Side-chain swaps in a nanobody designed against a Rid family hydrolase

The target is a Rid family detoxifying hydrolase from Bacillales: MNVMSSKFAPTAIGPYSQAIEHRGFIFMSGMLPIDPETNQLASLNIQEQTEQVLANIKNFLNDQGLELDQVIKTVMYITSMADFQVVNDIYASYFTTHRPARSCLEVSALPKGALIEIEAVVAKE

The starting nanobody, numbered sequentially rather than by an antibody scheme, is: QVQLVESGGGLVQAGGSLRLSCAASGSIFQFKYMGWYRQAPGKQREVVATSDKNGSAVYADSVKGRFTISRDNDKNTVDLQMNNLKPEDTADYYCRASIKRGSGPLIYYWGQGTQVTVSS

Folding the sequences together gives this model.
């Protein structure tokens, strides 16, 4: 079991790891739309927050020598289902040919007032 | 090289108005998102207002009803009209713009900032 980290994704600020690798799978913590350089929400709108979450996942993986096409499962948490289509359109721009298994849920709140959070499971090969 | 240059900052009395402007140079790209951010002394930078390419705007709760963001896609400019200014609006104000190339993450550009001081 290996603890994984990257400065190109939001720093873990509590009793959790950014990701854990075990038996060829990587279990990522939920990524918030936090800009790693400012440590604040990247924006107030759902479009830029979705871009930032997906960028955080992509940049984390690239820092480990991995790619988005190795993501096998995602869970999307959004604070309003009215945002689903906008989120889905941006998501599709990152997962163009390979498409992970996916769940999407509406939740009452996310940390830091975020509108979206995405967690991912990645196959190392 | 893309450069963003802010202008319009200065000293103003509480209750007054200022209009900030941000112009991009060195690029023919239309930015996908443009926005205004601010950083008060001793505080972290925070988002004030953002606008997408279609003019859809979102505002921080602290400025709703007082500030208006507008953009000109042809000129790659974004303005922030700030009305009914309060001393707590005192900060360095930064323009940010972004583009999306292909299926990758947004690429962001920041301006150098313009100072706004609101006296009581």
């Amino acid at each position: 079991m290996n603890v994984m980290s990257s400065k190109f994704a939001p720093t873990a600020i509590g009793p959790y790891s950014q990701a854990i690798e075990h038996r060829g799978f990587i279990f990522m913590s939920g990524m918030l739309p936090i800009d790693p350089e400012t440590n604040q929400l990247a924006s107030l709108n759902i479009q830029e927050q979705t871009e930032q979450v997906l960028a955080n996942i992509k940049n984390f993986l690239n820092d480990q020598g991995l790619e988005l096409d190795q993501v096998i499962k995602t869970v999307m948490y959004i604070t309003s289902m009215a945002d689903f289509q906008v989120v889905n359109d941006i998501y599709a721009s990152y997962f163009t040919t390979h498409r992970p298994a996916r769940s999407c849920l509406e939740v009452s709140a996310l940390p830091k007032g975020a509108l979206i959070e995405i967690e991912a499971v990645v196959a190392k090969e | 090289q893309v450069q963003l240059v802010e202008s319009g900052g200065g000293l103003v009395q509480a209750g007054g108005s200022l209009r900030l402007s941000c112009a991009a140079s060195g690029s023919i790209f239309q930015f996908k998102y443009m926005g205004w951010y601010r950083q008060a002394p001793g505080k972290q930078r925070e988002v004030v207002a953002t606008s997408d390419k279609n003019g859809s705007a979102v505002y921080a709760d602290s400025v709703k009803g007082r500030f208006t963001i507008s953009r000109d896609n042809d000129k790659n400019t974004v303005d922030l009209q700030m009305n009914n200014l309060k001393p707590e609006d005192t900060a360095d104000y930064y323009c940010r713009a972004s583009i999306k190339r292909g299926s990758g993450p947004l690429i962001y550009y920041w301006g150098q900032g313009t100072q706004v001081t609101v006296s009581s």

All structures and effects on binding are a prediction model's estimates, not measurements.

The first trial takes the starting design as the baseline and makes the swap S98K in CDR3, where the binder's Ser98 only grazes the target's Glu48. The predicted hold on the target is much looser. The model cannot place the variant with confidence, so its contacts are unknown. Lysine could in principle pair with glutamate, but a long, charged chain may be hard to fit beside the binder's Arg96, which already does so.

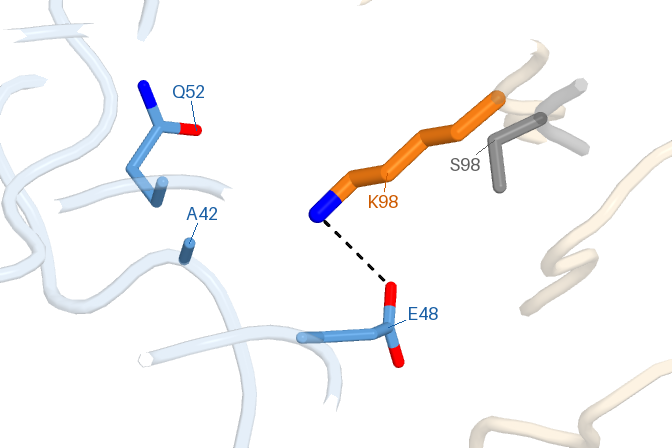
S98K near the target's Ala42, Glu48 and Gln52, with the old side chain in gray, the new one in orange and target residues in blue. Only one of the repeated predictions is pictured each time, with dashes for its possible hydrogen bonds; a bond that most other predictions lack is treated as absent in the text.

S103Q changes a CDR3 serine that lightly brushes the target's Lys58, Ser93, Tyr94 and Thr96. Predicted binding after the swap is about the same. Gln103 rests against Thr96, while the binder's Pro105 loses contact with Lys58. The position seems to have room for a longer side chain without profiting from it, and the baseline keeps serine.

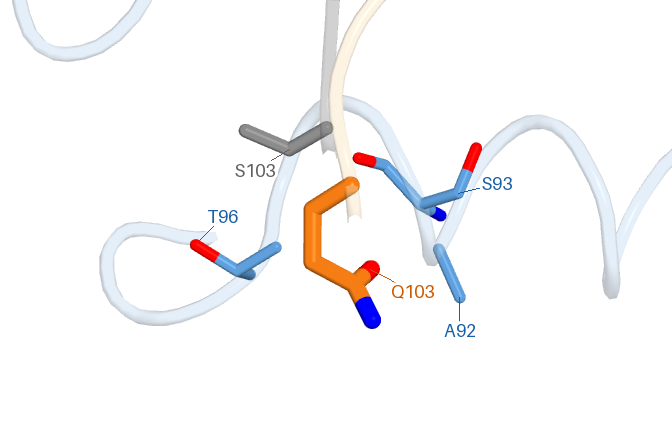
S103Q beside the target's Ala92, Ser93 and Thr96.

S103R replaces the same lightly engaged serine with arginine. In its presence, modelled binding appears essentially unaffected. Arg103 lies against the target's Thr96 and hydrogen-bonds to it. That bond may do little more than repay the cost of ordering a flexible side chain and displacing water, and the swap is not kept.

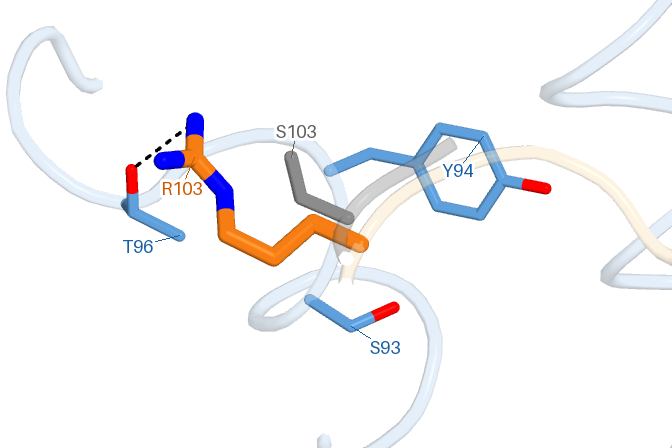
S103R with the target's Ser93, Tyr94 and Thr96.

T50V alters CDR2, where the binder's Thr50 hydrogen-bonds to the target's Asn45. The variant shows a loss in predicted affinity, and its placement is uncertain. Valine has nearly the shape of threonine but carries a methyl in place of the hydroxyl, so the missing polar partner for Asn45 is the likely cause.

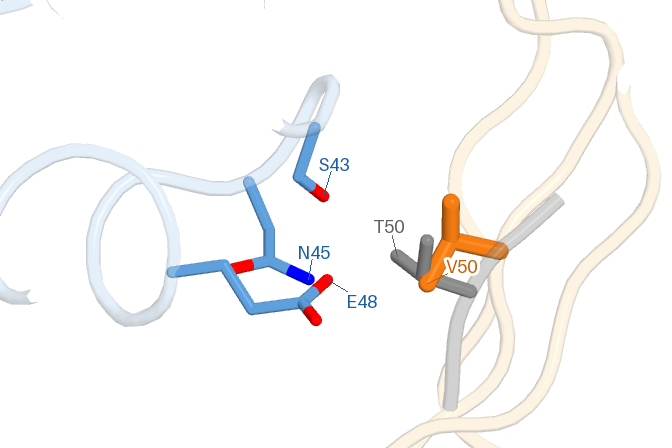
T50V near the target's Ser43, Asn45 and Glu48.

L106H targets the CDR3 leucine that lies against Glu51, on a helix of the target. The computed call is much worse, and no reliable bound arrangement emerges. Leucine can cover the nonpolar stem of a glutamate side chain, a role that the flat, more polar histidine ring probably fills poorly.

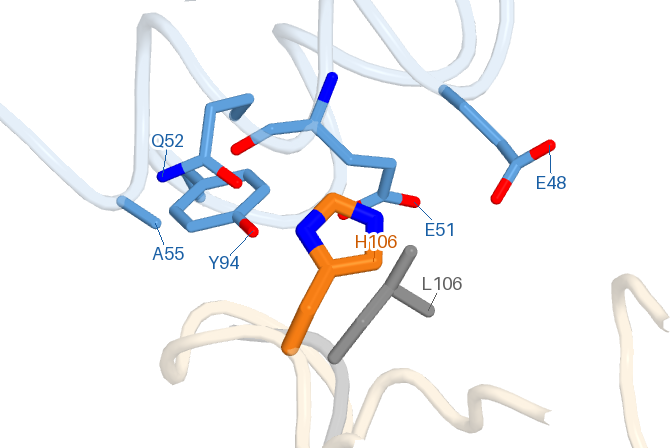
L106H, overlaid on the earlier design's pose, among the target's Glu48, Glu51, Gln52, Ala55 and Tyr94.

L106V puts a smaller hydrocarbon in place of the same leucine against the target's Glu51. The modelled hold is much looser, again without a dependable structure. Valine is shorter and branches closer to the backbone. Together with the histidine result, this suggests that the position depends on leucine's reach and shape as well as its nonpolar character.

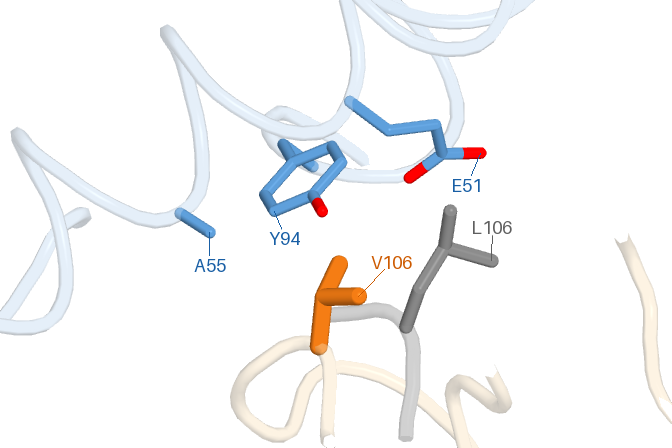
L106V with the target's Glu51, Ala55 and Tyr94.

Y33Q moves to CDR1, where the ring of Tyr33 sits against the target's Gln47 and Glu48. Binding after the swap is predicted to be far weaker, and the model does not settle on a complex. Glutamine can still form hydrogen bonds but lacks a broad, rigid face, which may be what these target side chains rest on.

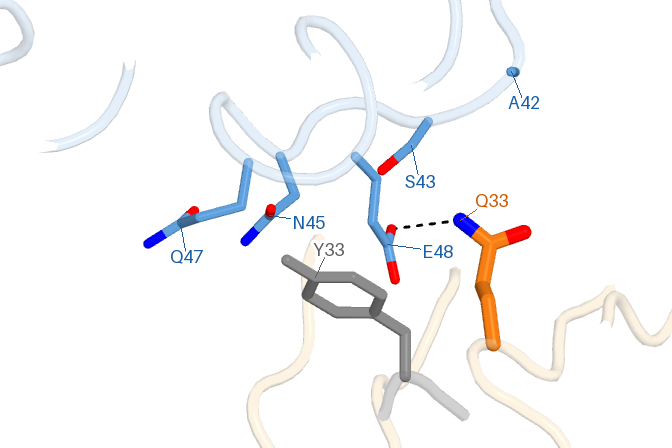
Y33Q near the target's Ala42, Ser43, Asn45, Gln47 and Glu48.

Y33W offers a larger ring in place of the tyrosine on the target's Gln47 and Glu48. With it, predicted binding appears largely unchanged. Trp33 keeps those contacts, and the binder gains hydrogen bonds from Ser98 to Glu48 and from Tyr108 to Gln52, while its Pro105 comes away from Ala55, Lys58 and Tyr94. Tryptophan seems an adequate substitute, with gains and losses in CDR3 roughly cancelling. Tyrosine stays in the baseline.

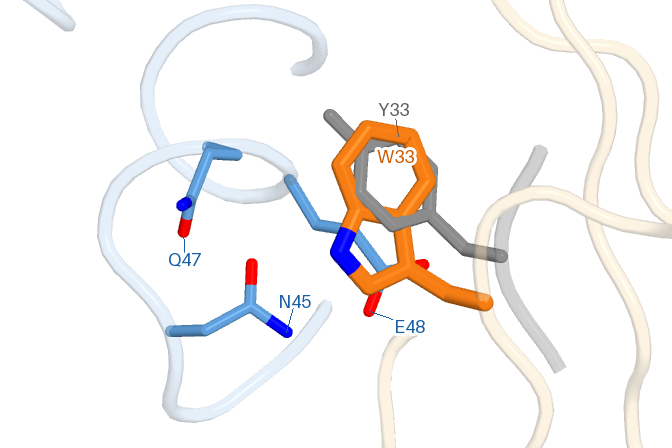
Y33W beside the target's Asn45, Gln47 and Glu48.

K32H changes the neighboring CDR1 residue, a lysine with no persistent contact to the target. This variant loses predicted affinity and cannot be positioned reliably. Direct contacts do not explain the result. Lys32 may support the loop's shape or provide longer-range attraction to acidic target residues such as Glu51.

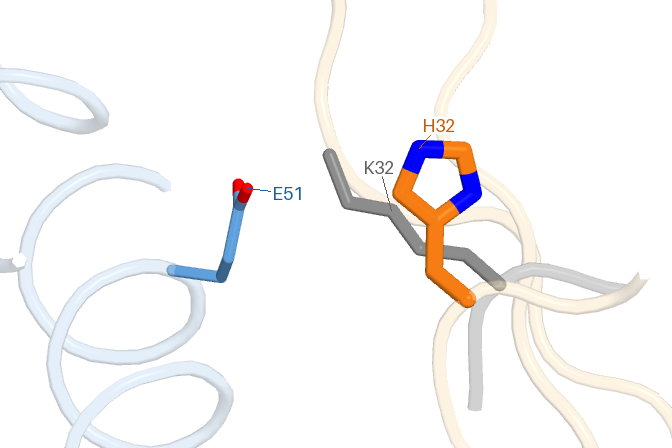
K32H and the target's Glu51.

G104N adds a side chain in CDR3, where Gly104 makes only glancing contact with the target's Lys58 and Tyr94. The predicted call is much better, and the variant becomes the baseline. Asn104 hydrogen-bonds to Lys58, as does the backbone of the binder's Ser103. The binder's Lys100 also gains a bond to Tyr94 and its Tyr108 a bond to Glu48, although Pro105 no longer leans on Lys58 or Tyr94. Asparagine tolerates many of the backbone turns that glycine adopts, so it plausibly preserves the loop while giving the lysine an acceptor.

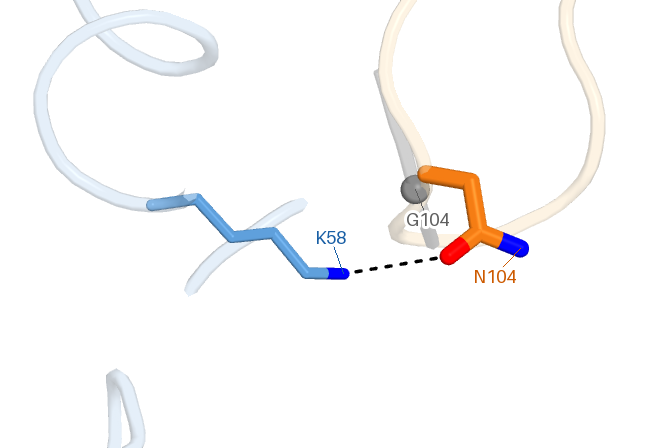
G104N and the target's Lys58.

Y33F, made on this new baseline, removes only the hydroxyl from the tyrosine that covers the target's Gln47 and Glu48. The predicted hold is looser. Phe33 touches the same residues, and the binder's Pro105 regains Lys58, but its Tyr108 loses the hydrogen bond to Glu48. Although no bond from the hydroxyl itself is seen, the tolerance for tryptophan suggests that this polar patch prefers a ring carrying a hydrogen-bond donor.

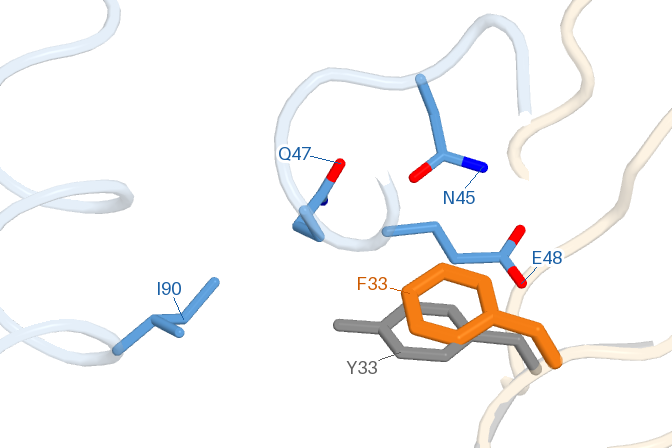
Y33F with the target's Asn45, Gln47, Glu48 and Ile90.

P105T replaces the CDR3 proline that sits on the target's Ala55. Computed binding after the swap is far weaker. Thr105 merely skims Gln52 and Asn59. The binder also loses the hydrogen bonds from Asn104 and the Ser103 backbone to Lys58, and from Tyr108 to Glu48. Proline restricts the backbone, so it probably holds the loop in the shape that presents its neighbors to the target.

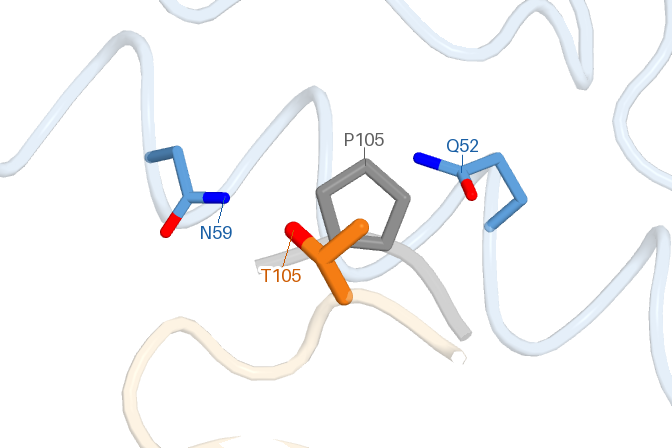
P105T near the target's Gln52 and Asn59, with the old binder overlaid on the new pose.

N104T exchanges the asparagine that hydrogen-bonds to the target's Lys58 for another small polar residue. In its presence, predicted binding appears diminished. Thr104 makes only faint contact with Lys58 and Tyr94, much as glycine did. Its hydroxyl may not reach the lysine, and its branched side chain may suit the turn less well, so polarity alone seems insufficient.

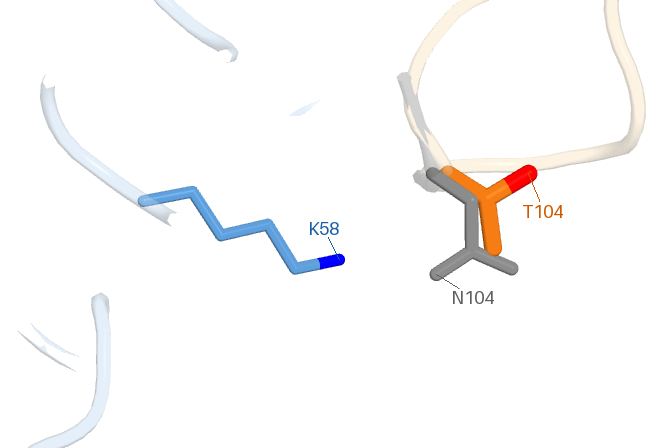
N104T and the target's Lys58.

V58Q changes the binder's Val58, a CDR2 residue resting on Leu44 and Asn45 in a loop of the target. The variant shows a gain in predicted affinity and becomes the baseline, retaining G104N. Gln58 keeps valine's contacts and adds a hydrogen bond to Asn45. The binder's Val47 and Thr50 settle against Ser43, its Gln44 shifts from Gln40 to Thr38, and its Tyr108 lets go of Glu48. Glutamine likely suits this mixed surface because its stem can cover the leucine while its amide pairs with the asparagine.

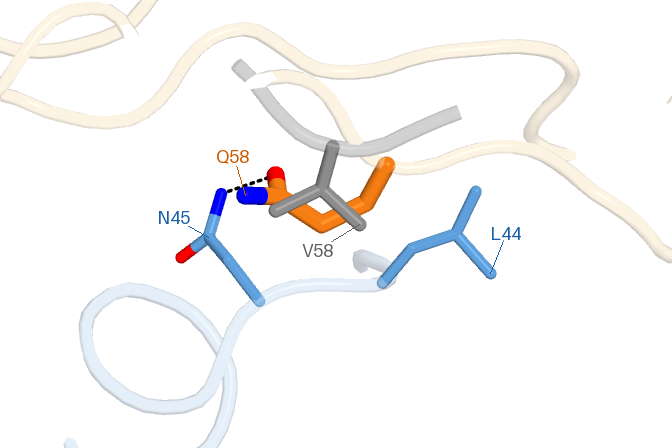
V58Q beside the target's Leu44 and Asn45.

S103D introduces a negative charge at the binder's Ser103, whose backbone now hydrogen-bonds to the target's Lys58. The modelled call is no real difference. Asp103 lies against Ser93 and Thr96 instead of pairing with the lysine. The binder loses the bonds from Lys100 to Tyr94 and from Asn104 to Lys58, along with the contact of Pro105 with Ala55. These changes do not readily explain an even result, though it matches the tolerance seen earlier at this position. Serine is retained.

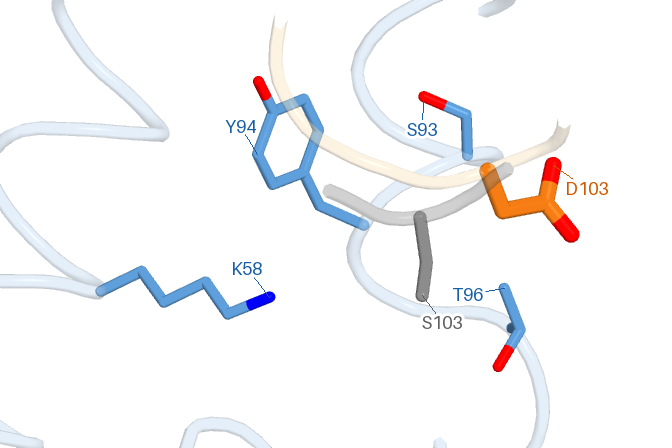
S103D among the target's Lys58, Ser93, Tyr94 and Thr96.

Y33R places a positive charge where the binder's tyrosine meets the target's Gln47 and Glu48. The hold on the target is expected to be much looser, and the model finds no trustworthy arrangement. As with S98K, a basic residue near Glu48 does not help. The flexible arginine probably cannot replace the ring's packing, and it may be repelled by the binder's Arg96.

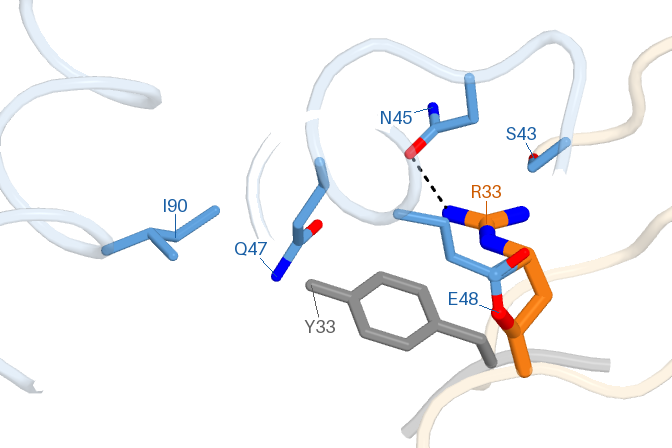
Y33R near the target's Ser43, Asn45, Gln47, Glu48 and Ile90.

Y33M substitutes a flexible, nonpolar chain for the same ring on the target's Gln47 and Glu48. Predicted binding after the swap is far weaker. Met33 touches these residues and Asn45, and the binder's Ser98 and Leu106 gain contacts with Glu48. In CDR2, however, Thr50 loses its contact with Ser43 and its hydrogen bond to Asn45, and Asp52 also leaves Asn45. The ring may therefore help seat CDR2 on the target's loop, which extra contacts elsewhere do not make up for.

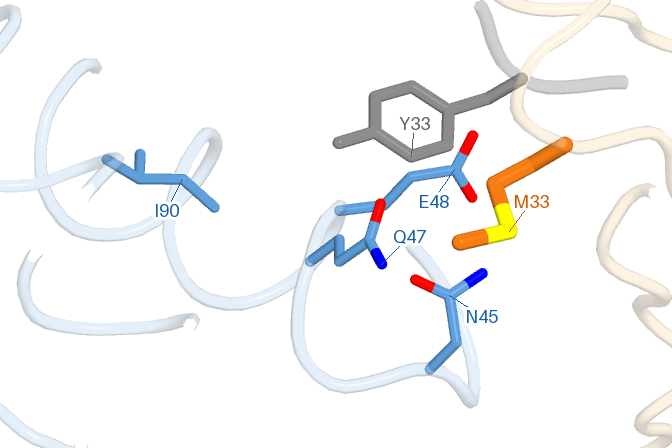
Y33M with the target's Asn45, Gln47, Glu48 and Ile90.

The best design carries G104N and V58Q. It is predicted to bind far better than the start, and its interface is modelled with confidence: QVQLVESGGGLVQAGGSLRLSCAASGSIFQFKYMGWYRQAPGKQREVVATSDKNGSAQYADSVKGRFTISRDNDKNTVDLQMNNLKPEDTADYYCRASIKRGSNPLIYYWGQGTQVTVSS

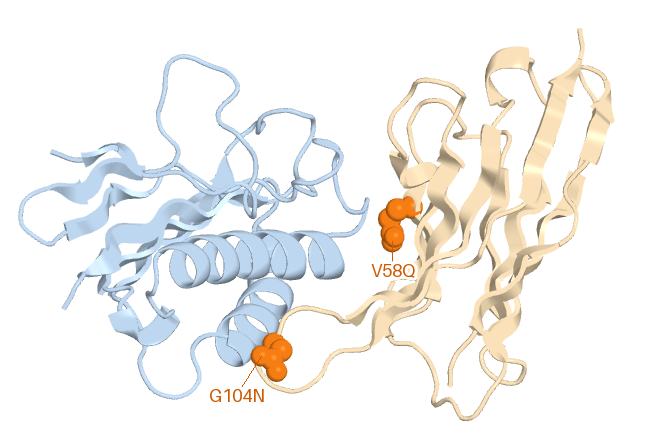
The final complex, with the target in pale blue, the binder in pale orange and the side chains changed from the start as orange spheres.

The predictions favor a binder that grips the target's loop from Ala42 to Asn45 together with the adjoining helix from Gln47 to Lys58. On the loop, Asn45 favors polar partners: threonine at binder position 50, and a glutamine at 58 that also covers Leu44. At the start of the helix, Gln47 and Glu48 favor a large aromatic with a polar group at binder position 33, either tyrosine or tryptophan. Farther along, the preferred residues are leucine at 106 against Glu51, proline at 105 over Ala55 and asparagine at 104 to accept a hydrogen bond from Lys58.

Other modelled anchors are never swapped, so their importance is untested. The binder's Tyr37 and Arg96 bond to the backbone of the target's Ala42, Arg96 forms a salt bridge with Glu48, and Lys100 forms one with Glu51 while bonding to Ser93 and Tyr94.

Binder position 103 accepts neutral, basic and acidic polar side chains with no predicted benefit. The predictions argue against removing the ring or its polar group at 33, dropping the hydroxyl at 50, putting threonine at 104 or 105, and using histidine or valine at 106. They also disfavor adding positive charge at 33 or 98 merely because Glu48 is close, and treating Lys32 as free to change merely because it makes no lasting contact.